# Reading an Interface One Mutation at a Time: A Minibinder on a GUN4-like Domain

The binder covers a patch where helices and loops of the target meet. Proline, tyrosine and tryptophan give this patch flat, greasy surfaces. Arginine and lysine add positive charge, and a loop carrying aspartate and glutamate adds negative charge. A good partner has to answer all three features.

The target is a GUN4-like domain-containing protein from Chroococcales, and the sequence shown may be one domain of it. GUN4 proteins are known for binding porphyrins and supporting chlorophyll synthesis. Every structure and every outcome here is computed; nothing was measured.

Target sequence: MDAQNQLLEISEQLRSISARLGYIEDKLMLVTDIDRYNQLQEFLKEGNFQEADTETSNIILTVANKDRETFTPNDMIDFPCNVLTVIDRLWKTYSKDKFGFSQQLAIYQSIGGTIETLMAQDVNVLREFGEQVGWRNDGEWINDTNYDQLDFSLNAPVGLFPAIWWKSPYGLKMVCFCFTRLLKCNLQ

Starting binder sequence: GKRPVFANEEIKKKVKGDDDILNVIELLKNKAIDEEDVEIGGKKAKADAFQSADDDNEFTYIFQFEDSLLRIKVKKEGDNLIVFDVKKVPLK

Co-folded model of the target and the binder:
Amino acid sequence: MDAQNQLLEISEQLRSISARLGYIEDKLMLVTDIDRYNQLQEFLKEGNFQEADTETSNIILTVANKDRETFTPNDMIDFPCNVLTVIDRLWKTYSKDKFGFSQQLAIYQSIGGTIETLMAQDVNVLREFGEQVGWRNDGEWINDTNYDQLDFSLNAPVGLFPAIWWKSPYGLKMVCFCFTRLLKCNLQ
Amino acid sequence: GKRPVFANEEIKKKVKGDDDILNVIELLKNKAIDEEDVEIGGKKAKADAFQSADDDNEFTYIFQFEDSLLRIKVKKEGDNLIVFDVKKVPLK
């Protein structure tokens, strides 16, 4: 009797697990972009924040169907919210919440940044933001000659990464447009 | 209007070697550029301009033509527009 009841309970658990696996498999068929984020996740799991930073930019450019030189503020206006959300979640998950777009937006707001300062592209707020997250040090912004000298560890300033996704001919205008997009996507 | 000055001979050669660049420089002499549609040398372009975060007197101008993007960086000194960077990128 007791053994027969245990077999019935195990059978129900196996049926439930099988149904849950079927549901997961069905949903995985709908996710056509799993490969899009795999490399970013692997770099972040390894603590390789430099390659994760580069891969973040690659994902954004690939989704926009652009390269670094042709990526424009217009590309950001309707950029898919889910892409920004997944990238942000990956950075937060593997950095103990130190990094990610949502952390950068929170820092921007904490120093007086608003939708109005984003629309105005207020350079004074952008300079203070850059100093807070480590994009600007001693009056110098991150560039091709100083990037490799960043602290690519969890000891880096809060919000430092992702650090180079905005590097395009439009410069900090891309930051303003991205942060505006984050607000419209409700990434807070 | 403003007087364009080239920072060095390399910039001067780039400007003189490309009619689109030359026509844009001629436009910048006499027109304040905002985010707007313009016609330059018979070609339509989407123009934009913004201040550098590094220097209050430095400005970047972007002209997106149908098949190329042109970026020009200037430093404003009095009546001079010192052109110190010119880049042209093909678009697909």

In the starting model, binder Asp48 and Asp56 form salt bridges with target Lys173 and Arg127. Binder Phe50 and Ile62 lie against target Tyr170, and Ile62 also reaches Pro169. Binder Lys87 pairs with target Glu69. This design is the first template. Each candidate below is compared with the current template and replaces it only if it is a better predicted binder.

## 1. A53D/P90Y

Ala53 sits in a binder loop, where its backbone hydrogen-bonds to target Arg127 and its small side chain rests on target Trp141. Pro90, near the binder's C-terminus, has no steady target contact. The candidate puts an acid at 53 and a large aromatic at 90.

It is a poorer predicted binder, so the template stays. Neither new side chain is placed confidently. One possible reason is that Asp53 adds a negative charge right beside Asp54, Asp55 and Asp56, but P90Y could also be responsible.

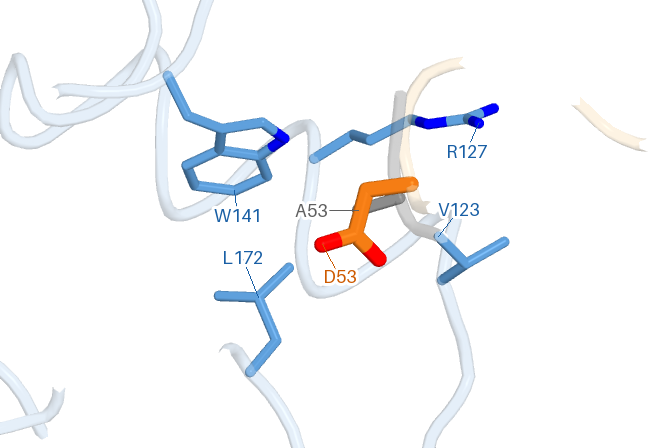
Close-up of A53D near target Arg127 and Trp141, with the old side chain in gray, the new one in orange and target residues in blue. Here and below, any dashes link polar atoms that lie close in one sampled model; the text follows the consensus of the predictions, so the two can differ.

## 2. I62F/L91T

Ile62, on a binder strand, touches target Pro169 and Tyr170. Leu91, near the C-terminus, covers target Thr70. One mutation enlarges a greasy side chain, and the other swaps a greasy side chain for a smaller, more polar one.

The candidate scores below the template in the predictions and is set aside. The model gives no reliable position for Phe62 or Thr91, so the contacts cannot say which change hurts.

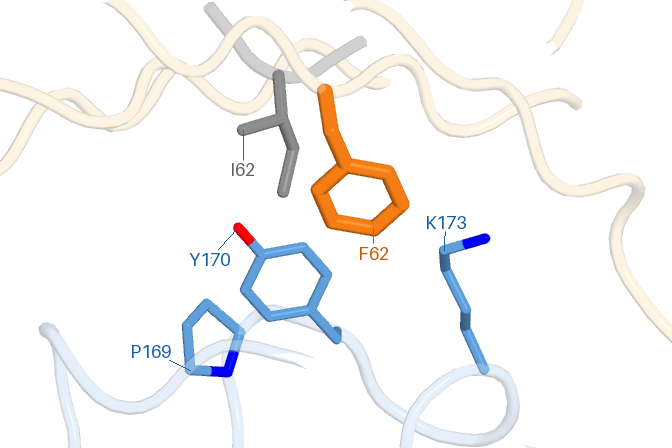
Close-up of I62F beside target Pro169 and Tyr170.

## 3. D48R/D55N

Binder Asp48 forms the salt bridge with target Lys173. Asp55, in the loop, only grazes target Arg127. Here the first acid becomes a base and the second loses its charge.

This is a poorer predicted binder, and the template is kept. The new side chains are not confidently modelled, but charge offers a likely reason: Arg48 would face Lys173 with like charge, where Asp48 had opposite charge.

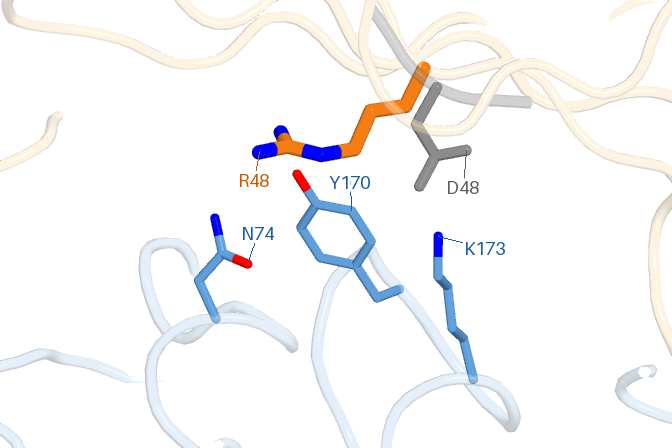
Close-up of D48R, laid onto the earlier design's pose, near target Lys173 and Tyr170.

## 4. Q51Y/A53N

Gln51 lightly touches target Val123. Ala53 is the loop residue from the first candidate, this time changed to a neutral polar side chain.

The candidate scores level with the template, which therefore stays. Tyr51 finds no steady contact. Asn53 reaches target Trp141, Trp165 and Leu172, and its side chain hydrogen-bonds to the backbone of Leu172, while the backbone bond to Arg127 disappears. Elsewhere, the salt bridge between binder Lys87 and target Glu69 is lost. Gains and losses may simply cancel.

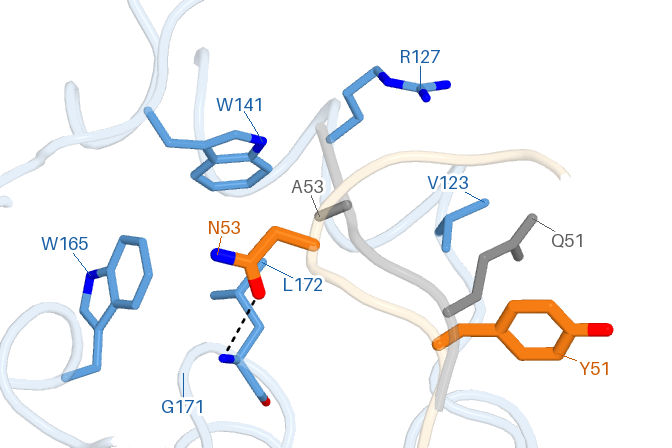
Close-up of A53N and Q51Y near target Trp141, Trp165, Leu172 and Val123.

## 5. D34T/R71K

Asp34 lies in a binder loop and has no steady target contact. Arg71, on a strand, rests against target Pro169. Its replacement, lysine, keeps the positive charge on a slimmer side chain.

The candidate is a far better predicted binder and becomes the new template. The Lys71 side chain now hydrogen-bonds to the backbone of Pro169. Binder Glu35, next to the mutated position 34, gains a hydrogen bond to target Asn74, and Asp48 and Gln64 reach Tyr170 and Thr70. The Lys87 salt bridge with Glu69 is gone, so it does not seem essential. The new polar contacts probably help, but the two mutations are not separated.

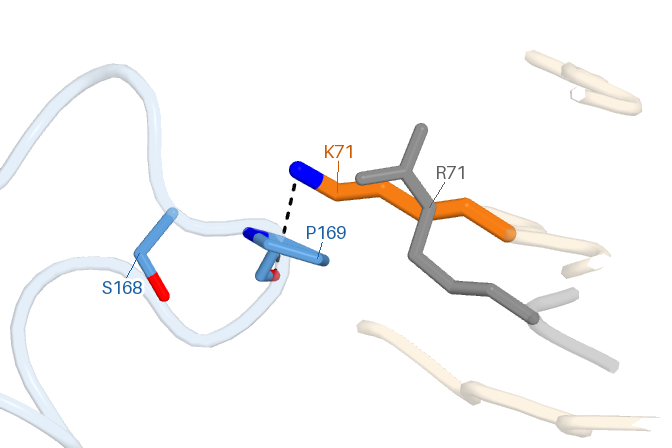
Close-up of R71K beside target Pro169 and Ser168.

## 6. F50M/D56W

In the current template, Phe50 lies on target Tyr170 and Lys173, and Asp56 holds its salt bridge with target Arg127. The candidate trades the aromatic ring for a flexible greasy chain, and the acid for a bulky aromatic.

It scores far below the template in the predictions and is dropped. Neither replacement is placed with confidence. Tryptophan carries no charge to pair with Arg127, and methionine has no ring to offer Tyr170; either loss could contribute.

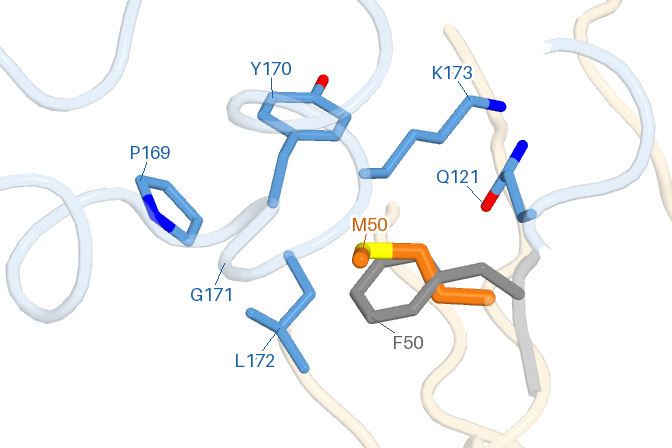
Close-up of F50M, laid onto the earlier design's pose, near target Tyr170 and Lys173.

## 7. L69I/L91I

Leu69 touches target Glu69 and Pro169, and Leu91 also meets Glu69. Both become isoleucine, which is equally greasy but branches closer to the backbone.

This is a poorer predicted binder, and the template remains. Ile69 now meets Glu69 and Thr70 but leaves Pro169, while Ile91 moves to Thr70. The hydrogen bond from Lys71 to the Pro169 backbone also vanishes, which may explain part of the drop. Shape seems to matter here as well as greasiness.

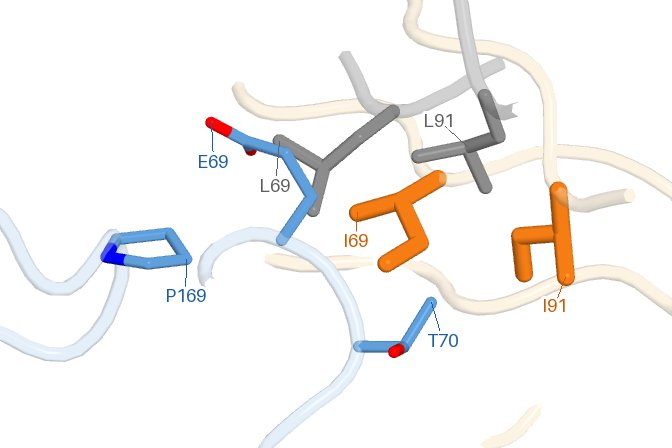
Close-up of L69I and L91I near target Glu69, Thr70 and Pro169.

## 8. D55E/Q64S

Asp55 still only skims target Arg127, and Gln64 rests on target Thr70. The first mutation lengthens an acid, and the second shortens a polar side chain.

The candidate is on a par with the template in the predictions, so nothing is carried forward. Glu55 makes the same slight contact as before. Ser64 leaves Thr70 and brushes Tyr170 instead, which suggests that the glutamine contact contributes little.

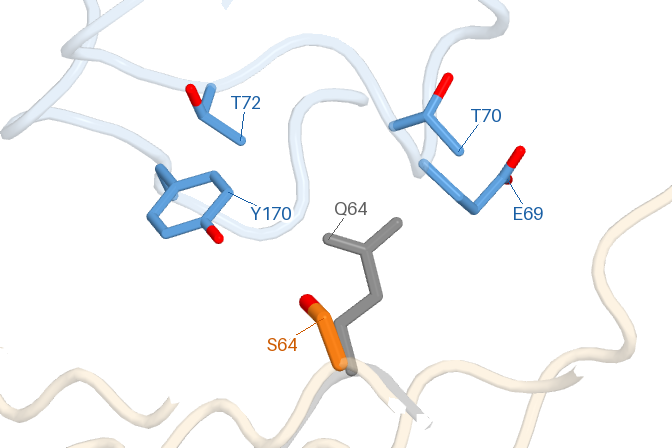
Close-up of Q64S near target Thr70 and Tyr170.

## 9. Q51H/K71F

Gln51 has its light contact with target Val123, and Lys71 hydrogen-bonds to the backbone of target Pro169. Histidine and phenylalanine take their places.

The result is a far poorer predicted binder, and the template holds. Neither new side chain has a dependable position. Phenylalanine's side chain cannot form a hydrogen bond like lysine's, which is a likely part of the loss, though Q51H is not ruled out.

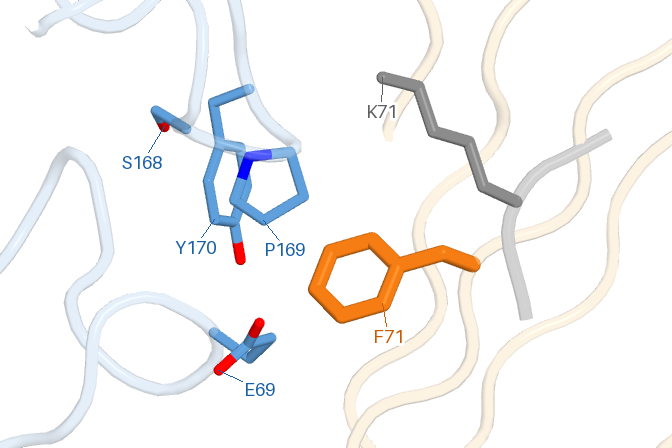
Close-up of K71F near target Pro169 and Tyr170.

## 10. T60V/D79N

Thr60, on a strand, and Asp79, in a loop, both lack steady contact with the target. One becomes greasier, and the other loses its charge.

The candidate is a better predicted binder and becomes the template. Val60 and Asn79 still do not touch the target. The one recorded gain is a backbone hydrogen bond from binder Ala53 to target Trp141. The contacts do not show how either mutation would bring that about.

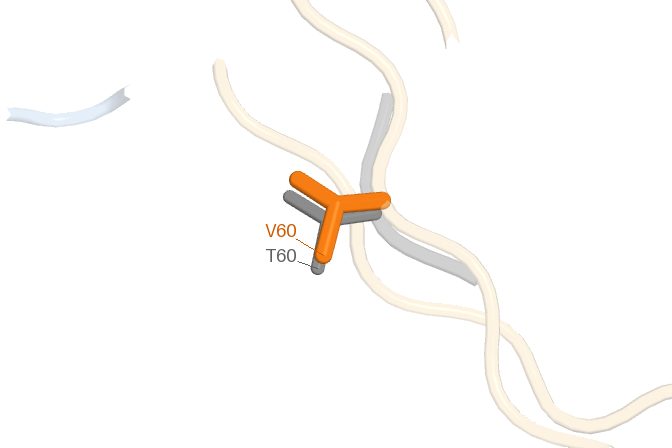
Close-up of T60V, with no target residue close enough to be drawn.

## 11. F50I/K71L

Phe50 covers target Tyr170 and Lys173. Lys71 lies along target Pro169 and hydrogen-bonds to its backbone. Both become branched, greasy side chains.

This candidate scores far below the template in the predictions and is rejected. Ile50 keeps Tyr170 but loses Lys173, and Leu71 keeps Pro169 without the hydrogen bond. The whole pose shifts, and the bonds from Glu35 to Asn74 and from the Ala53 backbone to Arg127 and Trp141 are lost. Greasy contact alone apparently does not replace the ring and the lysine.

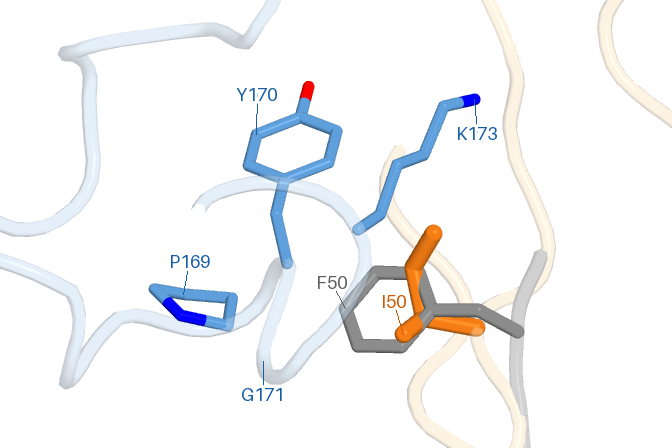
Close-up of F50I near target Tyr170 and Lys173, with the old binder laid onto the new pose.

## 12. E35Y/F50S

Glu35 hydrogen-bonds to target Asn74, and Phe50 holds its place on Tyr170 and Lys173. The candidate puts an aromatic at 35 and a small polar residue at 50.

It is a much poorer predicted binder, and the template stays. Neither substitute settles into a trustworthy position. Serine is too small to cover what phenylalanine covered, a probable cause, although E35Y may add to the damage.

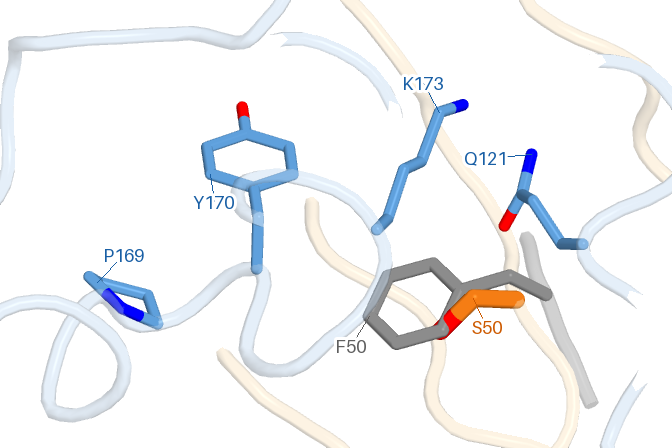
Close-up of F50S, laid onto the earlier design's pose, near target Tyr170 and Lys173.

## 13. F50W/Q64L

Phe50 again covers target Tyr170 and Lys173, and Gln64 makes only slight contact with Thr70, Thr72 and Tyr170. Position 50 receives a larger aromatic, and position 64 a greasy side chain.

The candidate scores far above the template in the predictions and takes its place. Trp50 touches the same two residues, while Leu64 lightly touches Glu69, Thr70 and Thr72. A broader aromatic surface against Tyr170 and Lys173 is a reasonable explanation, but Q64L came along and its share is unknown.

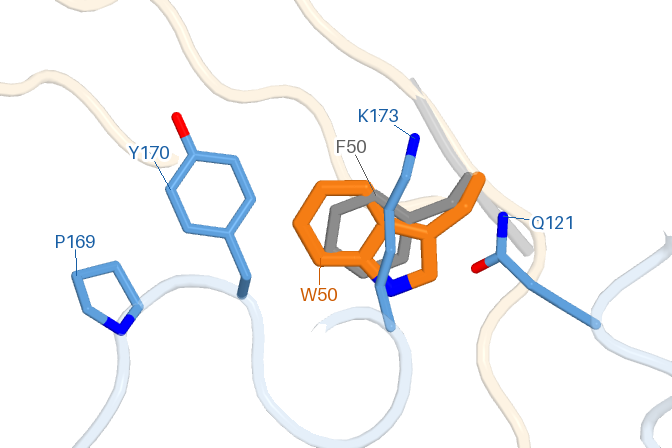
Close-up of F50W on target Tyr170 and Lys173.

## 14. E35Q/I62V

Glu35 hydrogen-bonds to target Asn74, and Ile62 touches Pro169 and Tyr170. Glutamine removes a charge at nearly the same size, and valine trims a greasy side chain.

The candidate matches the template in the predictions, so the template is unchanged. Gln35 keeps the bond to Asn74, which suggests that polarity matters more than charge there. Val62 keeps Tyr170 but loses Pro169, and Asp48 gains contact with Tyr170.

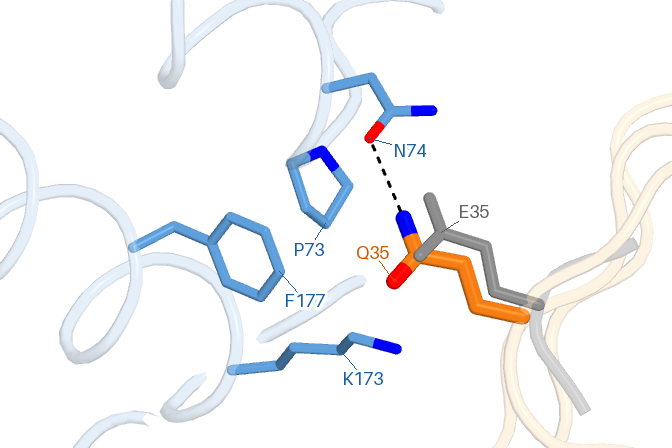
Close-up of E35Q near target Asn74 and Pro73.

## 15. Q51F/I62V

Gln51 rests on target Val123, and Ile62 on Pro169 and Tyr170. The valine returns, now beside a large aromatic at 51.

This is a poorer predicted binder, and the template is retained. Phe51 only skims Gln121 and Val123, while Val62 keeps both its partners. Trp50 gains a side-chain hydrogen bond to the Pro169 backbone, but Lys71 loses its own. Because I62V was neutral alongside E35Q, suspicion falls on Q51F, without proof.

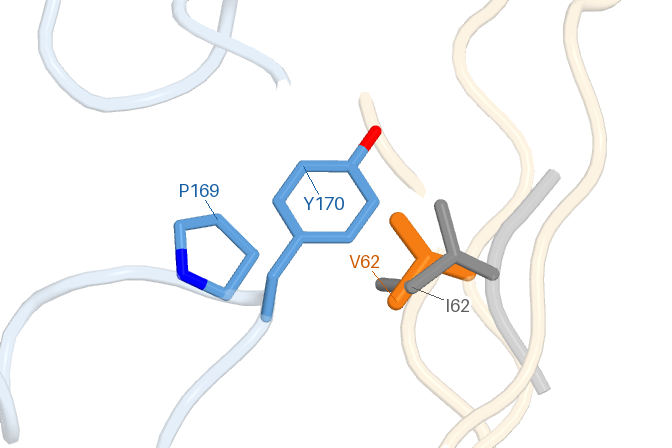
Close-up of I62V beside target Pro169 and Tyr170.

## The final design

The best design is the template set by F50W/Q64L, which also carries D34T, R71K, T60V and D79N. It is a far better predicted binder than the starting design.

Final binder sequence: GKRPVFANEEIKKKVKGDDDILNVIELLKNKAITEEDVEIGGKKAKADAWQSADDDNEFVYIFLFEDSLLKIKVKKEGNNLIVFDVKKVPLK

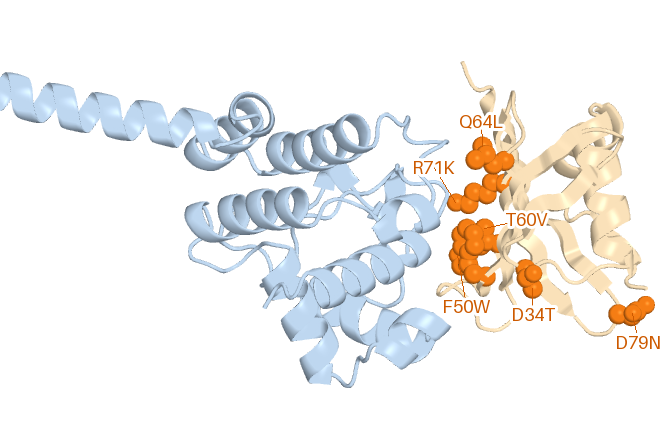
The whole final complex, with the target in pale blue, the binder in pale orange and the side chains that differ from the start as orange spheres.

## What this target wants from a binder

The predictions favor a large aromatic at binder position 50, over target Tyr170 and Lys173. Tryptophan came with the best result, while methionine, isoleucine and serine each appeared in a much poorer candidate. They also favor lysine at 71, where its side chain can bond to the Pro169 backbone; phenylalanine and leucine there accompanied large losses.

Acids suit positions 48 and 56, opposite target Lys173 and Arg127, and reversing or removing those charges is best avoided. Position 35 needs a polar side chain that can reach Asn74, and glutamate and glutamine serve about equally. At 53, alanine or asparagine is tolerated, while aspartate is doubtful.

Around Pro169 and Tyr170, position 62 accepts isoleucine and probably valine; phenylalanine is a risk. Leucine is the safer choice at 69 and 91, near Glu69, Thr70 and Pro169. Position 51 offers little to gain: tyrosine was neutral at best, and histidine and phenylalanine came with losses.

Most of these mutations were tested in pairs, so each lesson is a lean rather than a rule. Positions 34, 60 and 79 add a last caution: residues that never touch the target can still accompany a better prediction, for reasons the contacts do not reveal.